Editing a minibinder against an SRPBCC family protein

The target is an SRPBCC family protein from Bacteroidota.

Target sequence: MVIAFDLSQRVACSIDRTFSFLSNLANMPRWNYFIQSVTQVSQGTVGKGTVFKQKRPSDLFYVKIVEFNPPNKIMAQLQPPGPDLLYSFTLTSLEGQTEVLYSWRLNVEHYSILKYVPRGSFKNWIISIIEKQILTKTKPAVAQNFYKLKTLLETGQVILQDGRTMTLPDGL

Starting binder sequence: DEEFDRIRRAARRLLERVADSKEGRFLMFLLDVIEEDYRSGDPEEREEALRKLQILYPVIRAFVRSQ

Folding the sequences together gives this model.
């Protein structure tokens, strides 16, 4: 069972600059209010197989790049014991701007509480509650962060939901 | 009425032991949804809420024991 949504927006920034920013996941806290830090822990230049340590206020997970096709696509997978979450950015160049498609995919079959739940209507009810929470709470929050990314790339700075001002990294 | 409230109180007591976990908070939320349906006053909703609680309680016990 996969719960999924897509978000899309046009960014007034070249595809090469947009991809360069996004592919360095250490930049994520500059636009994603929920991320405290992201640090590369694998050796070498960012690419397929690169691993990042991702800290949020209440948890810490490892994230692996599972697809890397510059300047058009980067896909990342949260690693066990984290949630089975797969997300990607797919970039298309249009008239010097970038169309950014963000895909978010959560496989709920591995939710730890679901292993105690017998198959049937009750399990389906729990899954429907999870989906409702994702679509009514998670998706809007992700969309807000996604818009912060646009603001940051287009203007060079953005104010996050807690009032912090973030800027583009040096040398971008 | 008496069976629902007995099971609900037992479930809440167990969930207090795991209140700091993401899973424990989600189970508490499910319990709250079930209680809201039970209190709605519709007899079919009450019967369904009791049935859901009877299934959820063993799930809560199993989760709490696994922690």
């Amino acid at each position: 069972m996969v719960i999924a949504f897509d978000l899309s927006q046009r960014v007034a920034c070249s595809i090469d600059r947009t991809f360069s920013f996004l592919s360095n996941l250490a930049n994520m806290p500059r636009w994603n209010y929920f991320i405290q830090s992201v640090t590369q822990v694998s050796q070498g230049t960012v690419g397929k197989g690169t691993v990042f340590k991702q800290k949020r206020p209440s948890d810490l997970f490892y994230v692996k790049i599972v697809e890397f096709n510059p300047p058009n696509k980067i896909m990342a997978q949260l690693q066990p014991p984290g949630p089975d979450l797969l997300y990607s950015f797919t970039l298309t160049s249009l008239e010097g701007q970038t169309e950014v498609l963000y895909s978010w995919r959560l496989n709920v079959e591995h939710y730890s509480i679901l292993k105690y739940v017998p198959r049937g209507s009750f399990k389906n009810w729990i899954i429907s509650i999870i989906e409702k929470q994702i679509l009514t709470k998670t998706k809007p929050a992700v969309a807000q962060n996604f818009y912060k990314l646009k603001t940051l790339l287009e203007t060079g700075q953005v104010i996050l939901q807690d009032g912090r001002t973030m800027t583009l990294p040096d040398g971008l | 009425d008496e069976e629902f409230d007995r099971i609900r109180r037992a479930a809440r007591r167990l969930l207090e032991r795991v209140a700091d976990s993401k899973e424990g908070r989600f189970l508490m939320f499910l319990l709250d949804v079930i209680e809201e349906d039970y209190r709605s006053g519709d007899p079919e909703e009450r019967e369904e809420a009791l049935r859901k609680l009877q299934i959820l309680y063993p799930v809560i016990r199993a989760f709490v024991r696994s922690q």

All structures and binding outcomes described here come from computational prediction, and none has been measured.

The first trial changes the binder's proline 58 to glycine, at a position in its third helix that has no lasting contact with the target. The edit is predicted to be helpful, and this variant becomes the baseline, the design on which edits are made and against which they are judged. Gly58 makes no lasting contact either, and the binder's Ala62 eases away from the target's Tyr116, so contacts do not explain the gain. Proline cannot donate a backbone hydrogen bond, and removing it may relieve strain in the helix.

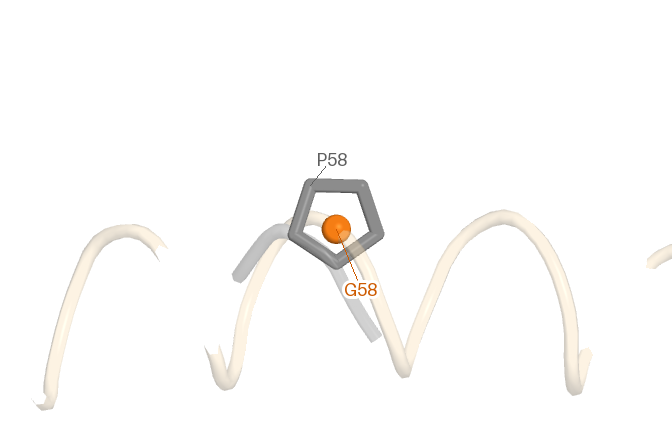
Proline 58 to glycine, with the old residue in gray and the new in orange; target residues are blue in close-ups, but none is near enough to appear here. Here and below, any dashes link polar atoms that lie close in one sampled model; the text counts only contacts that most of the models share.

The second trial changes lysine 52 to alanine and isoleucine 55 to phenylalanine, both in the third helix. Lys52 lies against the target's Phe122 and Trp125, and Ile55 also meets Phe122. Together the edits are predicted to be very harmful. The binder can no longer be placed reliably on the target. Lost coverage at 52 or crowding at 55 could be responsible.

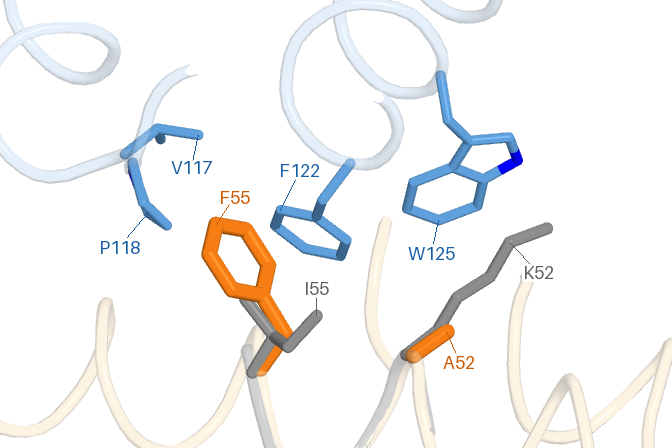
Lysine 52 to alanine and isoleucine 55 to phenylalanine, overlaid on the baseline pose beside target Val117, Pro118, Phe122 and Trp125.

The third trial changes only lysine 52 to leucine, next to the target's Phe122 and Trp125. This is also predicted to be very harmful. Leucine still touches both rings, so the partners alone do not account for the loss. The site may prefer a long, flexible side chain with a positive tip, which can interact favorably with aromatic rings.

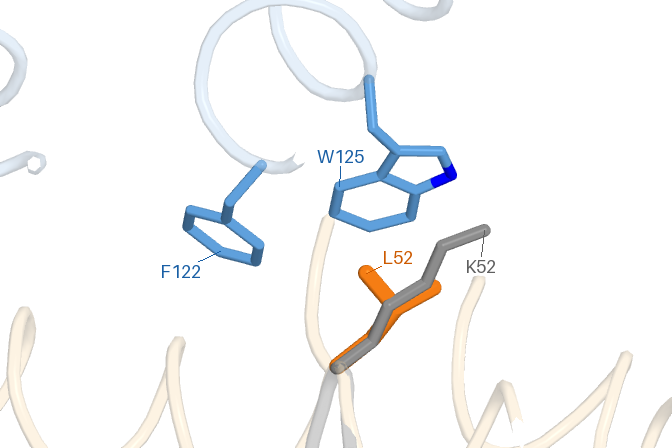
Lysine 52 to leucine, with target Phe122 and Trp125.

The fourth trial changes alanine 62 to leucine, where the third helix only grazes the target's Tyr116. The edit is predicted to be harmless but brings no gain, so the baseline stands. Leu62 does settle against the tyrosine, which suggests that extra contact at this spot is worth little.

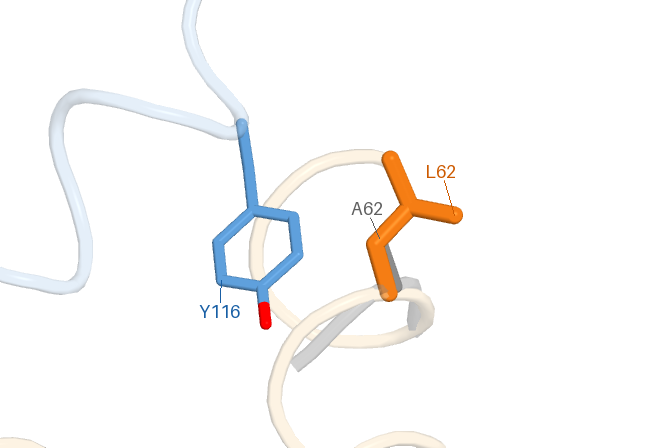
Alanine 62 to leucine, with target Tyr116.

The fifth trial pairs leucine 30 to lysine with isoleucine 55 to asparagine. Leu30, in the binder's second helix, nestles among the target's Trp125, Ile126 and Ile129, while Ile55 touches the target's Phe122. The prediction is that the pair is severely harmful. No dependable binding arrangement emerges. Burying a charge among three hydrophobic residues is a plausible cause, although the effect of the asparagine cannot be separated from it.

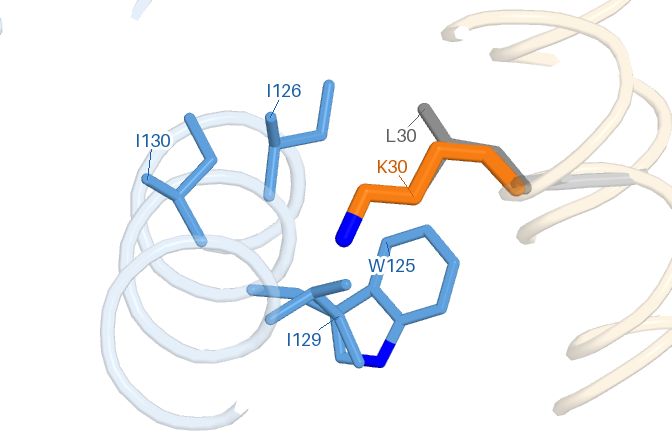
Leucine 30 to lysine, overlaid on the baseline pose with target Trp125, Ile126, Ile129 and Ile130.

The sixth trial changes phenylalanine 26 to methionine and phenylalanine 63 to arginine. From the second helix, Phe26 contacts the target's Ile113, Ile126 and Ile130; from the third, Phe63 contacts the target's Ile113 and Tyr116. These edits are predicted to be very harmful. The binder's position becomes too uncertain to assign contacts. Losing both rings around Ile113 probably disrupts the hydrophobic fit, but neither edit can be blamed alone.

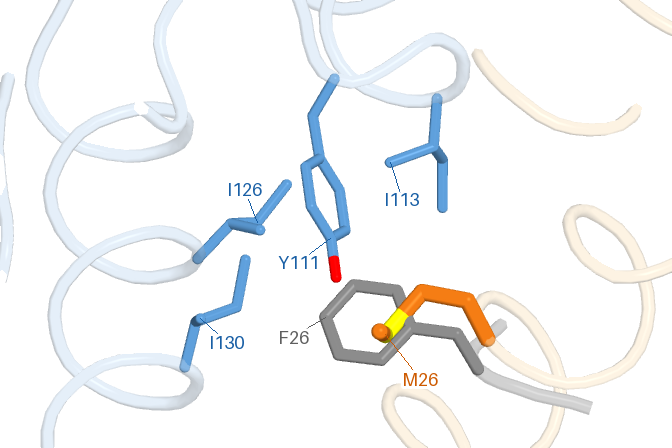
Phenylalanine 26 to methionine, with target Tyr111, Ile113, Ile126 and Ile130.

The seventh trial changes leucine 56 to glutamine, at a third-helix position resting on the target's Phe122. It is predicted to be harmful. Glutamine reaches the same ring, but its polar amide is likely a poorer partner for that surface than the branched hydrocarbon of leucine.

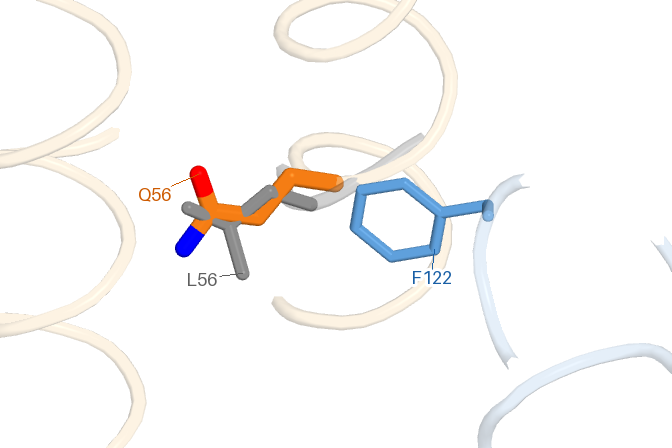
Leucine 56 to glutamine, with target Phe122.

In the eighth trial, leucine 30 to tyrosine accompanies valine 33 to methionine. Both original residues face the target's Trp125 from the second helix, and Leu30 also meets the target's Ile126 and Ile129. The combination is predicted to be highly harmful. There is no trustworthy structure of the complex to inspect. Both replacements are larger, so one or both may overfill the space where the binder and target helices meet.

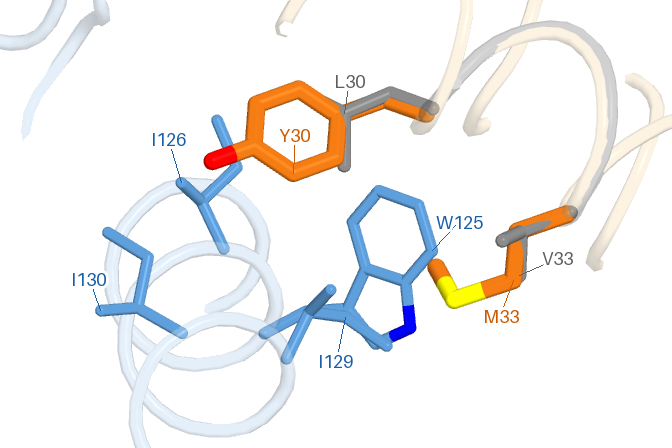
Leucine 30 to tyrosine and valine 33 to methionine, overlaid on the baseline pose with target Trp125, Ile126, Ile129 and Ile130.

The ninth trial changes phenylalanine 26 to isoleucine, replacing the ring that spans the target's Ile113, Ile126 and Ile130. This single edit is predicted to be very harmful. Ile26 touches the target's Tyr111 and Ile113 but loses Ile126 and Ile130. Being hydrophobic is apparently not enough here, and the reach and flat shape of the ring seem to matter.

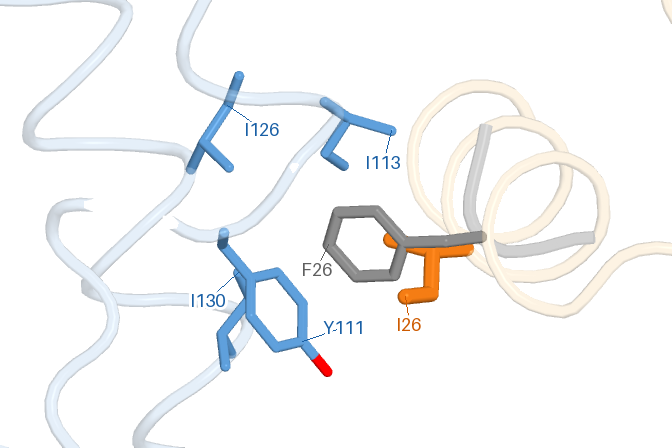
Phenylalanine 26 to isoleucine, with target Tyr111, Ile113, Ile126 and Ile130.

The tenth trial changes methionine 28 to glutamine, at a second-helix position with no consistent target contact. Predicted to be harmless, the edit offers no advantage and is not kept. Gln28 does not engage the target either, which probably explains why added polarity makes little difference.

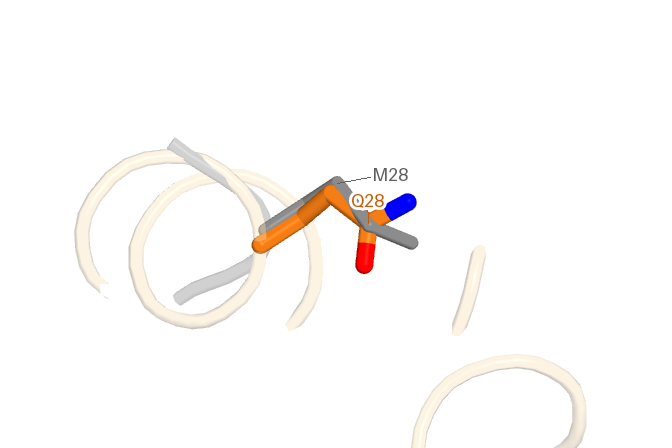
Methionine 28 to glutamine, with no target residue near enough to show.

The eleventh trial changes phenylalanine 26 to valine, again at the contact with the target's Ile113, Ile126 and Ile130. It is predicted to be strongly harmful. Valine merely brushes the target's Tyr111, and new packing between the binder's Glu23 and the target's Ser112 does not compensate. As with isoleucine, a short branched side chain appears unable to span this hydrophobic patch.

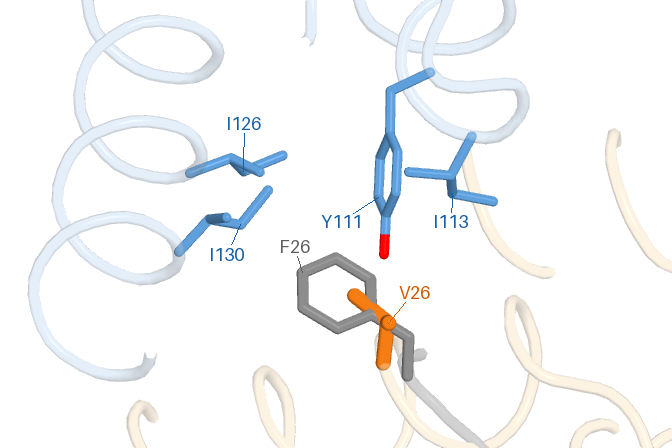
Phenylalanine 26 to valine, with target Tyr111, Ile113, Ile126 and Ile130.

The twelfth trial combines leucine 56 to glutamine with alanine 62 to methionine. The leucine sits on the target's Phe122, and the alanine is just within reach of its Tyr116. This pairing is predicted to be harmful. Gln56 stays on Phe122, and Met62 now lies against Tyr116. The result resembles that of glutamine alone, suggesting that the added contact at 62 cannot repay the cost at 56.

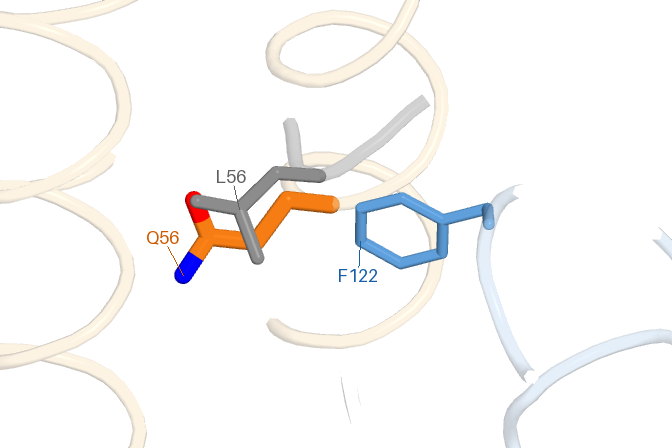
Leucine 56 to glutamine in the double variant, with target Phe122.

The thirteenth trial changes leucine 56 to valine, still opposite the target's Phe122. Valine, too, is predicted to be harmful. It keeps that contact, while the binder's Val59 and Ala62 gain packing against the target's Ile113 and Tyr116, respectively. Those additions do not explain a loss. Valine may cover the ring less well, and it is generally less comfortable in a helix than leucine.

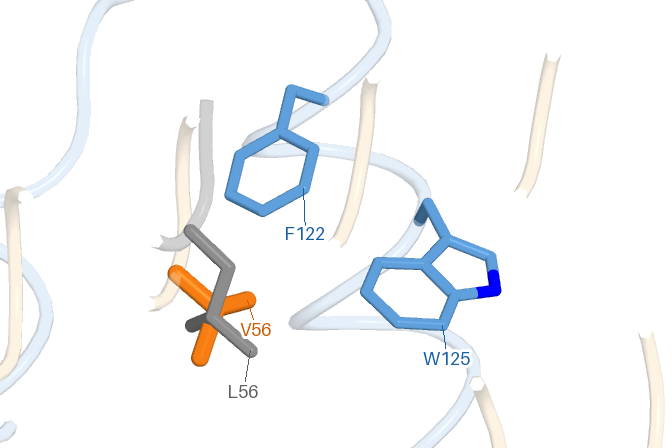
Leucine 56 to valine, with target Phe122 and Trp125.

The fourteenth trial changes phenylalanine 29 to leucine and phenylalanine 63 to aspartate. Phe29, in the second helix, leans on the target's Ile129 and Gln133, and Phe63 on the target's Ile113 and Tyr116. The two edits are predicted to be very harmful. Leu29 retains both partners, whereas Asp63 loses Ile113 and hardly reaches Tyr116. The binder's Ser66 also stops packing against Tyr116, though its Phe26 picks up the target's Tyr111. This pattern points toward the short, charged aspartate, but leucine may contribute too.

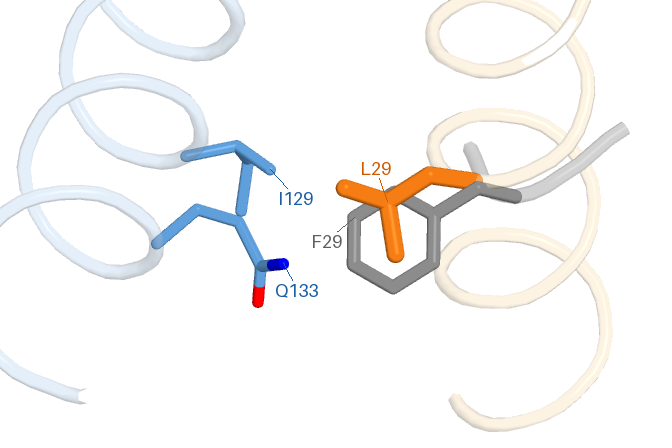
Phenylalanine 29 to leucine, with target Ile129 and Gln133.

The fifteenth trial changes phenylalanine 63 to tyrosine, adding a hydroxyl to the ring beside the target's Ile113 and Tyr116. The addition is predicted to be harmless, and with no clear gain the baseline keeps phenylalanine. Tyr63 holds both contacts, consistent with the aromatic ring being the useful feature.

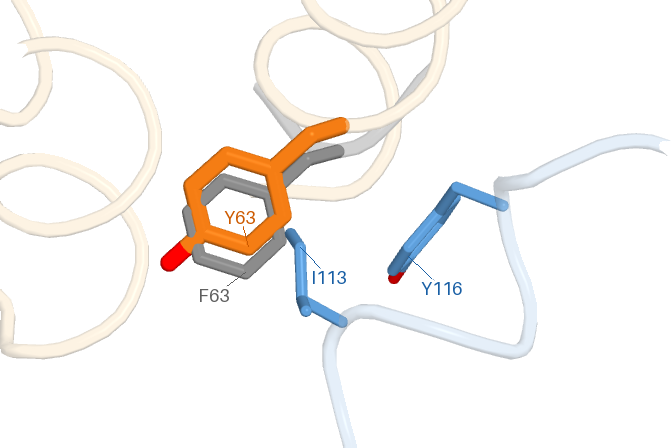
Phenylalanine 63 to tyrosine, with target Ile113 and Tyr116.

The sixteenth trial changes lysine 52 to arginine and isoleucine 55 to alanine. Both original residues touch the target's Phe122, and the lysine also touches its Trp125. The pair is predicted to be helpful, and both edits join Gly58 in the baseline. Arg52 and Ala55 keep the same partners, and the binder's Ala62 regains its packing against the target's Tyr116. Arginine's flat, positive end may suit the aromatic rings, while alanine favors a helix and may allow a closer approach. The trial does not reveal which edit supplies the gain.

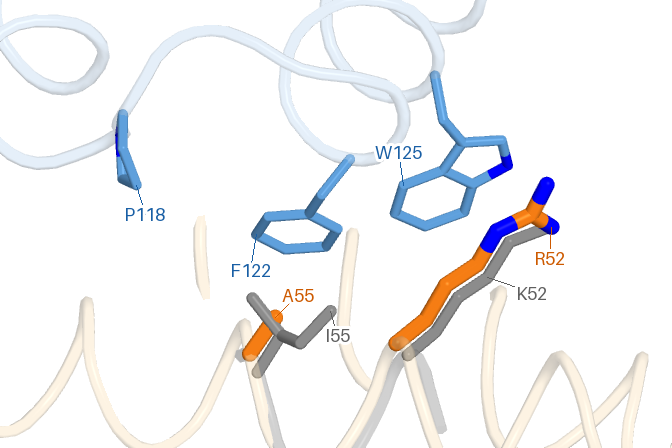
Lysine 52 to arginine and isoleucine 55 to alanine, with target Pro118, Phe122 and Trp125.

The seventeenth trial changes arginine 52 to leucine, where the new baseline meets the target's Phe122 and Trp125. The edit is predicted to be harmful. Leucine again touches both rings, yet it has now fallen short of both lysine and arginine. That strengthens the inference that length, positive charge or both matter here.

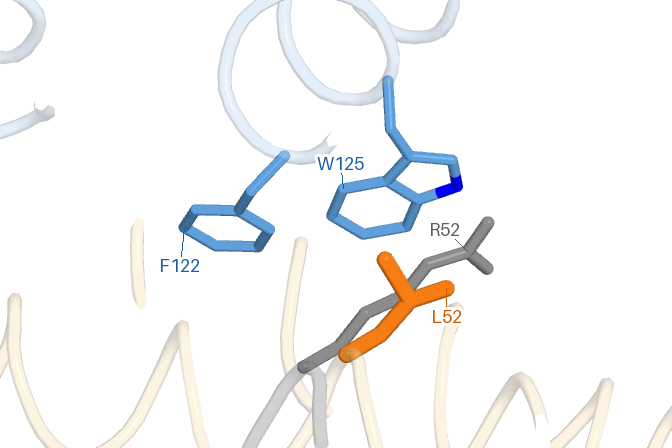
Arginine 52 to leucine, with target Phe122 and Trp125.

The eighteenth trial changes alanine 55 to aspartate, against the target's Phe122. This is predicted to be harmless, with no improvement to carry forward. Asp55 still contacts the ring. The position may lie at the rim of the interface, where a charged group can remain in water.

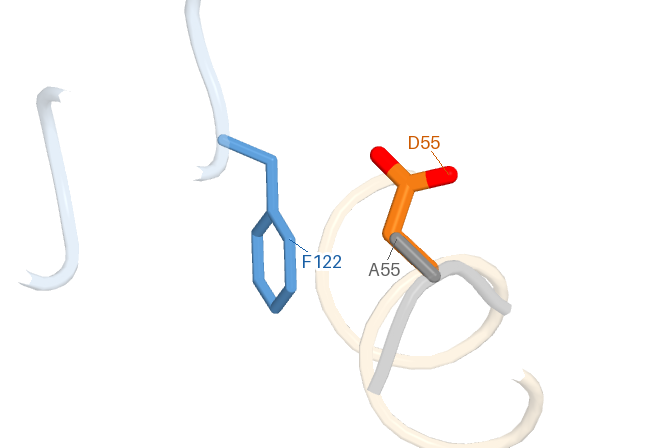
Alanine 55 to aspartate, with target Phe122.

The nineteenth trial changes serine 40 to asparagine and alanine 62 to arginine. Ser40, in the second helix, has no persistent target contact, while Ala62 rests on the target's Tyr116. Jointly the edits are predicted to be harmless but no better, leaving the baseline unchanged. Asn40 remains unengaged, and Arg62 forms a hydrogen bond to the backbone of Tyr116. That bond may do little more than replace one with water.

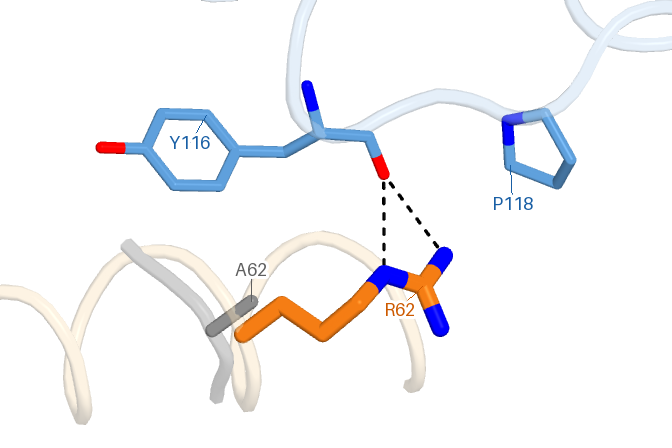
Alanine 62 to arginine, with target Tyr116 and Pro118.

The best design overall comes from the sixteenth trial and carries proline 58 to glycine, lysine 52 to arginine and isoleucine 55 to alanine.

Final binder sequence: DEEFDRIRRAARRLLERVADSKEGRFLMFLLDVIEEDYRSGDPEEREEALRRLQALYGVIRAFVRSQ

Relative to the start, these edits together are predicted to be very helpful, and the interface is modelled with confidence. Some unedited residues also change partners. The binder's Lys22, initially near the like charge of the target's Arg56, now forms a salt bridge with the target's Asp59. The binder's Phe26 has exchanged its starting contact with the target's Ile129 for one with Tyr111.

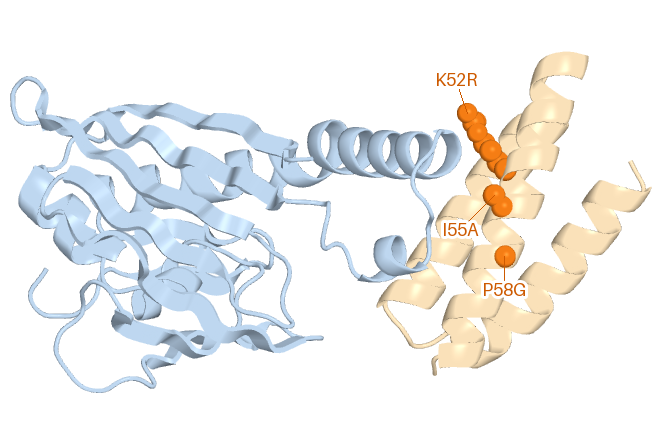
The final complex, with the target in pale blue, the binder in pale orange and the side chains that differ from the start as orange spheres.

For this target, the predictions favor a binder whose two contacting helices fit closely over a hydrophobic surface. On the second helix, they favor phenylalanine at 26, reaching from the target's Ile113 to Ile126 and Ile130, and strongly disfavor isoleucine or valine there. The binder's Leu30 and Val33, against the target's Trp125, and its Phe29, against the target's Ile129, are best retained. Charge at 30 and extra bulk at 30 or 33 look risky, although the evidence for all three positions comes from paired edits.

On the third helix, the predictions favor a long, positive side chain at 52 beside the target's Phe122 and Trp125, and leucine over glutamine or valine at 56. Position 63 accepts phenylalanine or tyrosine against the target's Ile113 and Tyr116, while both paired edits that put a charge there fare badly. Glycine is preferred to proline at 58. Binder positions 28, 40, 55 and 62 allow some variety, so the priority is to preserve the shape and chemistry of the central contacts before adding new ones around them.